# Designing a minibinder for an IS21-like transposase protein

Our target is the transposase for insertion sequence element IS21-like C-terminal domain-containing protein, from Cyanophyceae.

Target sequence: MDYHIEVERHYYSVPYWYARRQVSVKVSEQLVEVFYEHQRIAAHPRSQVPHRHSTLADHMPPEHWAYKSQSKDKFLAWAAQTGPQTRRQVEAIFASKPYEEQAFRTLKGLQSLSTRYGQGRLEEACKRANALSMVGYRRLKAILKHHFDDIPVLVELPEPQPIDHDNVRGAAYYH

Starting binder: DDDDDDVDIRITLSRDEDGILLILSIYFRDSDGDSLRLKFQFVSPGSRRPRLIAIDFLDDDDDDDYDQ

Here is the predicted structure of the unmutated complex.
Amino acid sequence: MDYHIEVERHYYSVPYWYARRQVSVKVSEQLVEVFYEHQRIAAHPRSQVPHRHSTLADHMPPEHWAYKSQSKDKFLAWAAQTGPQTRRQVEAIFASKPYEEQAFRTLKGLQSLSTRYGQGRLEEACKRANALSMVGYRRLKAILKHHFDDIPVLVELPEPQPIDHDNVRGAAYYH
Amino acid sequence: DDDDDDVDIRITLSRDEDGILLILSIYFRDSDGDSLRLKFQFVSPGSRRPRLIAIDFLDDDDDDDYDQ
Repeated sequence: MDYHIEVERHYYSVPYWYARRQVSVKVSEQLVEVFYEHQRIAAHPRSQVPHRHSTLADHMPPEHWAYKSQSKDKFLAWAAQTGPQTRRQVEAIFASKPYEEQAFRTLKGLQSLSTRYGQGRLEEACKRANALSMVGYRRLKAILKHHFDDIPVLVELPEPQPIDHDNVRGAAYYH
Repeated sequence: DDDDDDVDIRITLSRDEDGILLILSIYFRDSDGDSLRLKFQFVSPGSRRPRLIAIDFLDDDDDDDYDQ
């Protein structure tokens, strides 16, 4: 992408009309700031994640807006076909990233889980993940792989009384 | 499901942050090398079955990218 600069192996957007212009970069503990002719033209949270992009929508050429919007809509439509819990997970994944493009790889992982384990199991896994405030591919994969979506969920009971009980060691007791 | 191959399972009991509710924790390492902890909470002294409240990855896991 032309409208990005690279700092510490991470790519940060600038408004696209500054592409190929000579810019100055200021890196602080928490910010990456970009200047053109002594005027700040971009500011981003500093990222330590190499080989990734921090792209603001306002910096994109208009033709890129159409592509990005179509990709997000495709993931949301796909999730809705699977179920409401899966859609909730997809929305949570988008919300967990400062830039929506950073979610696409995670969401392709969810599609792979749907293919491998089936839509029904993915929806139940998402239901469990949502209930436990777990978000993302690695967490959903673990639920599916270990059949945590099959673990009986006990009915919530009245407020318990305190029980004082220390560590108990057991081998494979929960087969 | 065969725990005798290379599974290291550890089970502990503890209390929640308020010291009120009993927490059952089951630790194991899966075949992908992930270290996992299941937390179950007993919601009353007479409860026969605890409620699953957490599934935790104990390894460094800030990477959530799909690897193909």

Nothing here has been measured: the structures and all changes in binding are computed predictions.

## Pro50Val and Asp59Asn

We begin with the binder's Pro50, which has no steady contact, and Asp59, which forms a salt bridge with the target's Arg138. With both replaced, predicted affinity rises, and we keep this mutant.

The pose shifts. Val50 lies against the target's Val155 and Leu157 and makes a backbone hydrogen bond with Val155, while Asn59 hydrogen-bonds to Arg138. Valine, unlike proline, has a backbone NH and favors strands, which may help the two chains pair.

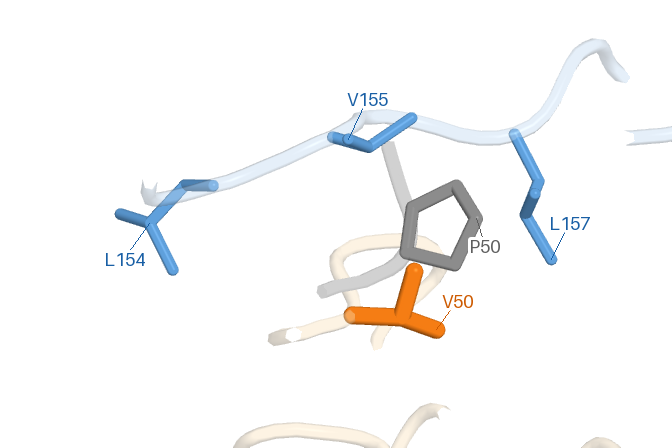
Pro50Val near the target's Leu154, Val155 and Leu157, with the old side chain gray, the new one orange and target residues blue. Throughout, dashed lines are the polar contacts of just the one model drawn; the text goes by what most predictions agree on, which may be fewer bonds.

## Asp34Glu, Leu38Asp, Val43Glu and Arg49Asn

On the target, these binder residues respectively pair with Arg138, rest on Phe148, graze Leu154 and contact Glu156. The modelled interface deteriorates sharply, leaving no reliable pose. One suspect is Asp38, which puts a charge where leucine covered an aromatic ring.

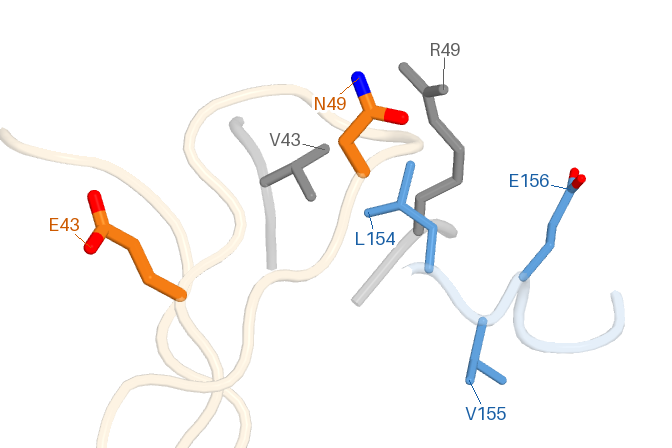
Arg49Asn and Val43Glu, overlaid on the earlier design's pose, near the target's Leu154, Val155 and Glu156.

## Val50Trp and Phe57Glu

Val50 pairs with the target's strand, and Phe57 lies against its Arg138, Arg139 and Ala142. This mutant is predicted to bind far more weakly, and its placement is uncertain. Tryptophan may be too bulky, or glutamate may poorly replace a hydrophobic ring.

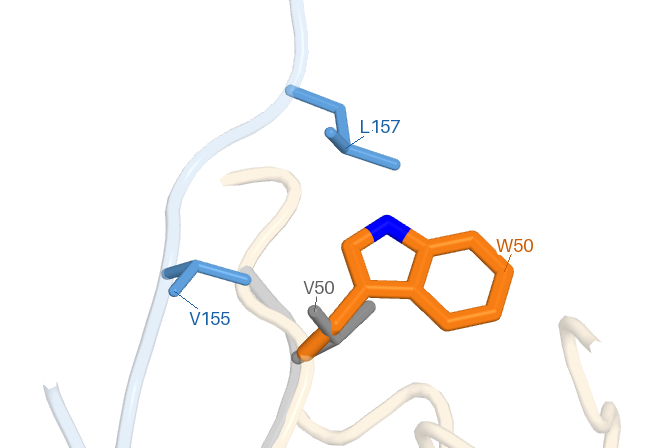
Val50Trp beside the target's Val155 and Leu157.

## Leu52Arg, Ile55Thr, Asp62Glu and Asp65Asn

Leu52 and Ile55 both contact the target's Leu132, with Ile55 also reaching Met134 and Phe148. The two aspartates only brush the target. Predicted affinity falls steeply, and no dependable pose emerges. The likely problem is bringing polar side chains to a hydrophobic patch.

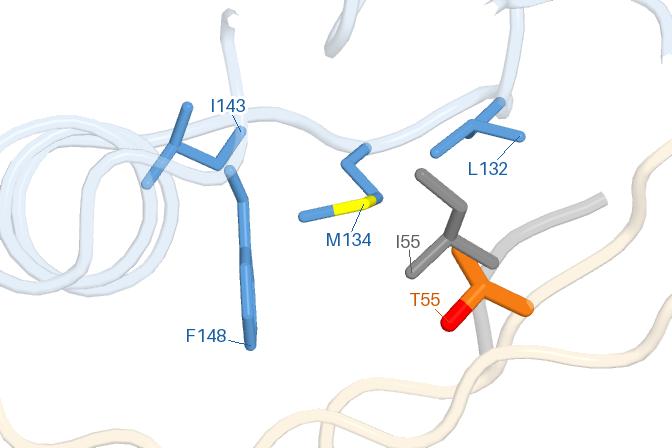
Ile55Thr with the target's Leu132, Met134, Ile143 and Phe148.

## Asp6Ile, Ser14Thr, Asp34Asn and Arg49Thr

Asp6 and Ser14 have no lasting contacts, Asp34 pairs with the target's Arg138, and Arg49 leans on its Glu156. Here the modelled interface improves, giving us a new best design so far.

Ile6 grazes the target's His146, Thr14 stays clear, Asn34 hydrogen-bonds to Arg138, and Thr49 settles against Leu154. Threonine's preference for strands could help, though we cannot separate the substitutions.

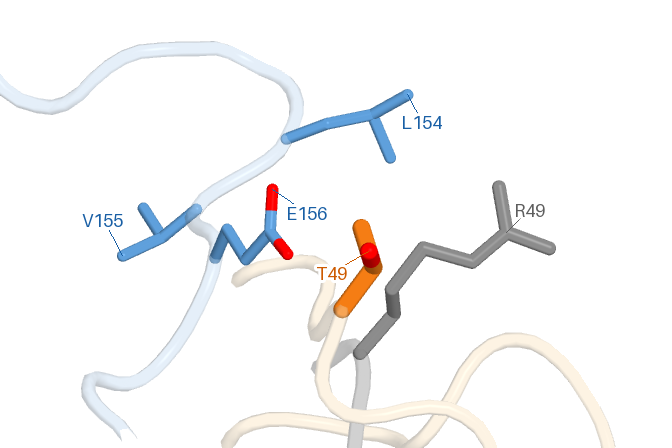
Arg49Thr near the target's Leu154, Val155 and Glu156.

## Ile9Trp, Ile11Met, Val43Ile and Phe57Asp

The first three positions make little or no contact, whereas Phe57 covers the target's Arg138, Arg139 and Ala142. Binding is predicted to be much weaker. Asp57 gains a salt bridge with Arg138 but gives up the ring's packing, suggesting that a complementary charge is no substitute here.

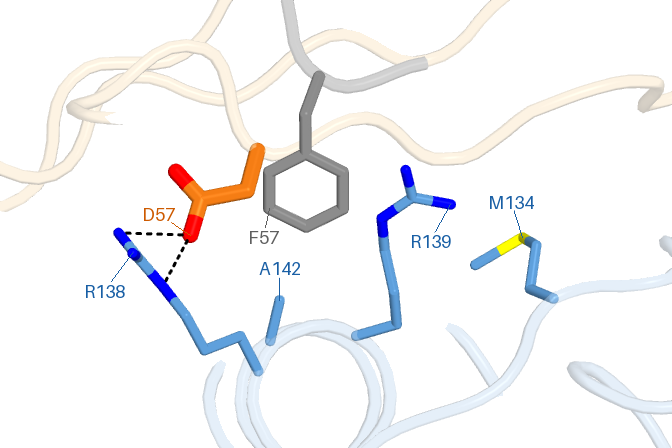
Phe57Asp with the target's Met134, Arg138, Arg139 and Ala142.

## Asp4Ala and Phe57Leu

Asp4 has no steady partner, and Phe57 again starts against the target's two arginines and Ala142. Predicted affinity is essentially unchanged, so the best design so far stays. Leu57 still rests on Arg138, so an aromatic ring appears dispensable.

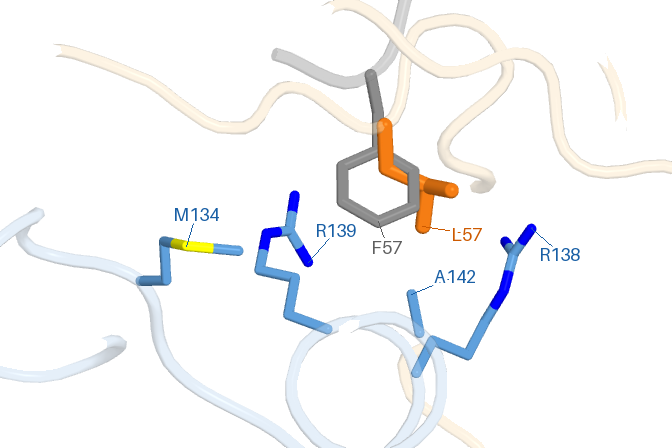
Phe57Leu beside the target's Met134, Arg138, Arg139 and Ala142.

## Leu38Ile and Phe57Lys

Leu38 sits on the target's Phe148, and Phe57 on the patch around Arg138. Compared with the best design so far, this mutant is predicted to bind much more weakly. Ile38 keeps the Phe148 contact, but Lys57 brings a positive charge close to Arg138, making repulsion a plausible cause.

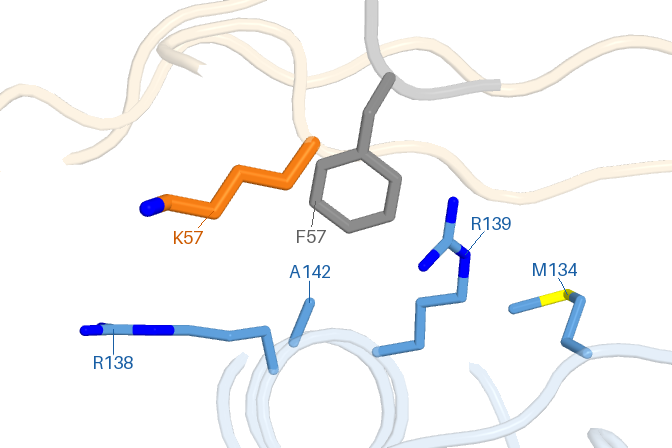
Phe57Lys near the target's Met134, Arg138, Arg139 and Ala142.

## Leu21Pro and Asp63Tyr

Both are binder loop positions: Leu21 has no regular contact, and Asp63 just brushes the target's Arg138. The modelled interface holds about level, and we keep neither substitution. The new residues are just as peripheral, which probably explains the indifference.

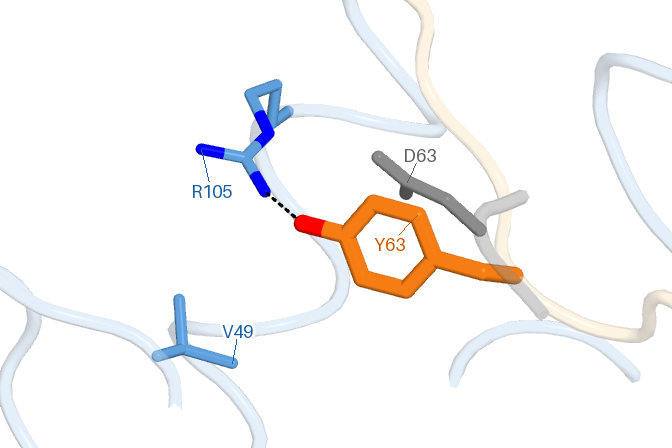
Asp63Tyr with the target's Val49 and Arg105.

## Asp5Val, Ile9Ala, Asp32Ala and Phe57Leu

Asp5 and Ile9 lack steady contacts. Asp32 forms salt bridges with the target's Lys141 and Lys145, and Phe57 occupies its patch by Arg138. Predicted affinity falls.

Leu57 still packs against the arginines, but Ala32 only grazes Lys145. Since Leu57 was tolerated earlier, the lost salt bridges are a likelier cause, although Ala9 might also loosen the binder's fold.

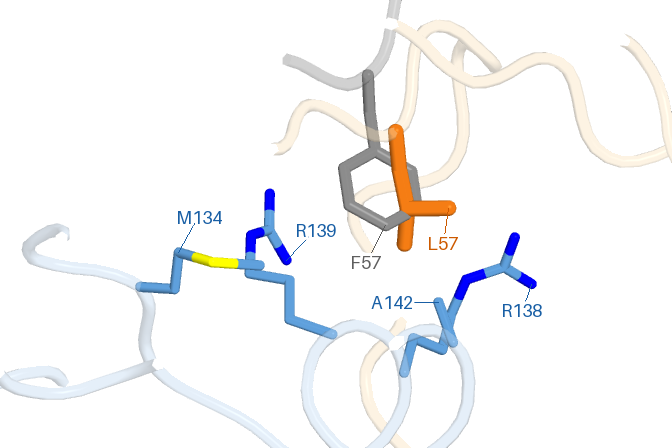
Phe57Leu among the target's Met134, Arg138, Arg139 and Ala142.

## Ile26Val, Leu38His, Asp63Asn and Asp65Ser

Of these binder residues, only Leu38 has a firm contact, with the target's Phe148. The modelled interface deteriorates badly, and the binder cannot be placed with confidence. As with Asp38, a more polar side chain may suit that ring poorly.

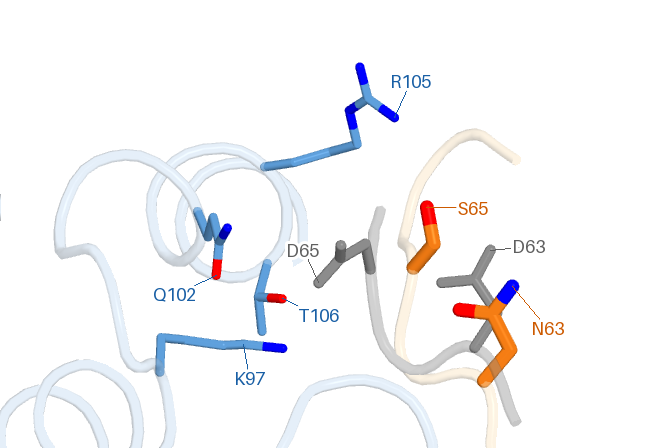
Asp65Ser and Asp63Asn near the target's Lys97, Gln102, Arg105 and Thr106.

## Phe28Val and Ile55Thr

Phe28 contacts the target's His146 and Phe148, while Ile55 spans its Leu132, Met134 and Phe148. We see a large fall in predicted affinity, with no trustworthy pose. Both substitutions remove hydrophobic surface around Phe148, which may leave that patch poorly covered.

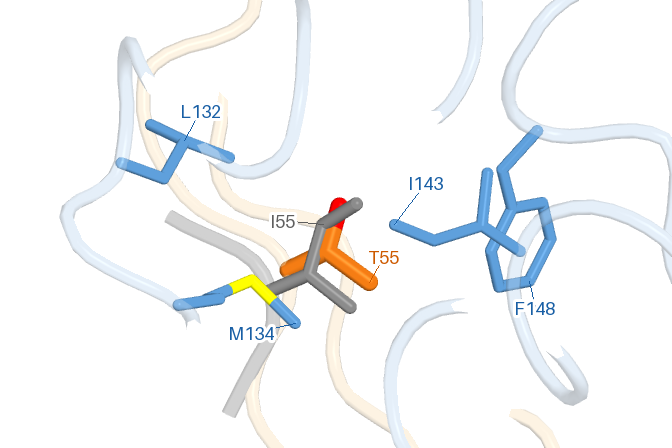
Ile55Thr beside the target's Leu132, Met134, Ile143 and Phe148.

## Phe57Tyr, Asp60Glu, Asp64Asn and Tyr66Val

Phe57 packs by the target's Arg138, which Asp60 grazes. Asp64 hydrogen-bonds to the target backbone at Tyr137 and Arg138, and Tyr66 lies on Lys108, Gly109 and Tyr137. Far weaker binding is predicted.

Tyr57 keeps much of its packing and hydrogen-bonds to Arg138's backbone, but Glu60, Asn64 and Val66 have no steady contacts. Losing the tail's hold may therefore matter most.

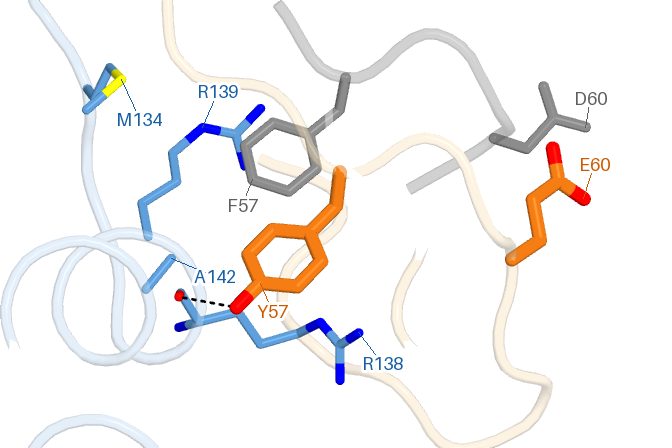
Phe57Tyr and Asp60Glu with the target's Met134, Arg138, Arg139 and Ala142.

## Ile9Leu, Ile11Leu, Asp30Ile and Val43Ile

Asp30 hydrogen-bonds to the target's His146, while the other positions touch lightly at most. Predicted affinity falls a long way. Ile30 still meets His146, but its side chain cannot hydrogen-bond, and the binder's Asp32 loses its lysine salt bridges. This edge of the interface seems to need polar partners.

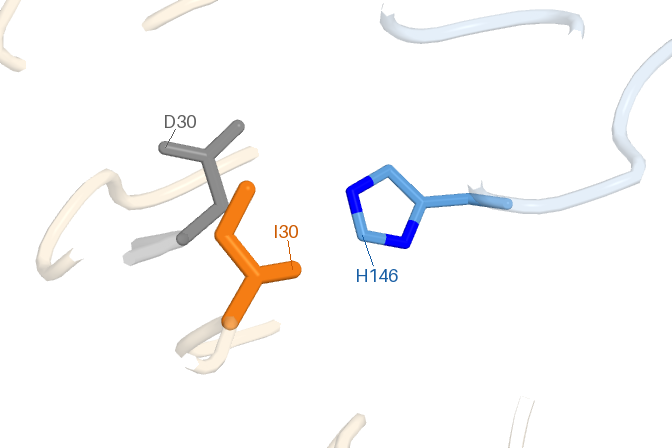
Asp30Ile beside the target's His146.

## Asp4Ala, Phe28Leu, Leu36Tyr and Phe57Leu

Asp4 has no steady contact, Phe28 rests on the target's His146 and Phe148, Leu36 grazes His146, and Phe57 covers the Arg138 patch. This mutant is predicted to bind more tightly, and we keep every substitution.

Tyr36 packs against the target's Ala142, His146 and Phe148 and hydrogen-bonds to His146. Leu28 retains Phe148, and Leu57 covers its patch. Asp4Ala with Phe57Leu made little difference earlier, so the gain probably comes from positions 28 and 36, perhaps because the smaller leucine makes room for tyrosine.

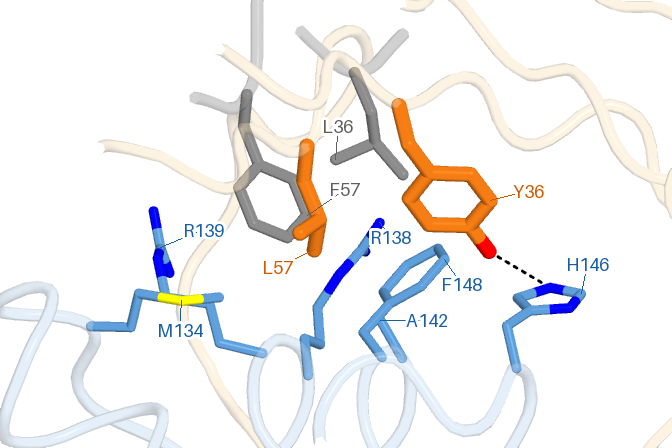
Phe57Leu and Leu36Tyr with the target's Met134, Arg138, Arg139, Ala142, His146 and Phe148.

## The overall best design

That last mutant is the best overall. It has a confidently modelled interface and is predicted to bind far more tightly than the starting design.

Final binder: DDDADIVDIRITLTRDEDGILLILSIYLRDSDGNSYRLKFQFVSPGSRTVRLIAIDLLNDDDDDDYDQ

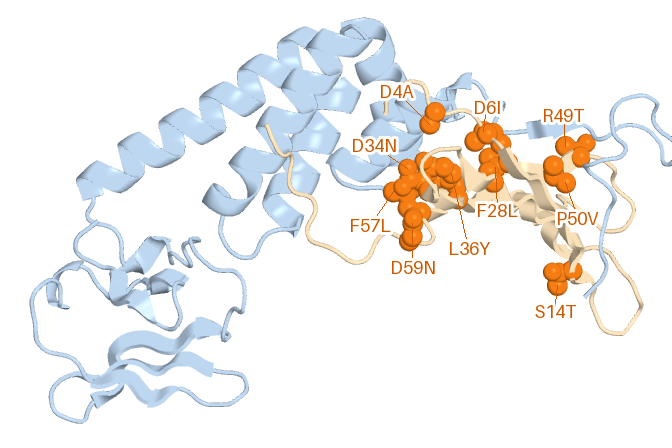
The whole final complex, with the target pale blue, the binder pale orange and side chains that differ from the start as orange spheres.

## What this target wants

The predictions favor hydrophobic cover for the target's Leu132, Met134 and Phe148, supplied by the binder's Leu28, Leu38, Leu52 and Ile55, with Tyr36 also reaching His146. They favor backbone pairing too, with Val50 and Leu52 alongside the target's Val155 and Val153. At binder position 57, leucine or phenylalanine suits the surface of Arg138, Arg139 and Ala142.

Around this core, the favored designs keep Asp30 and Asp32 facing the target's Lys145, Arg48 paired with its Glu156, and Asp64 and Tyr66 against its Tyr137.

Avoid polar residues at binder positions 38, 52 and 55, and either charge at 57, despite the neighboring arginines. Because every mutant combined substitutions, these preferences remain inferences.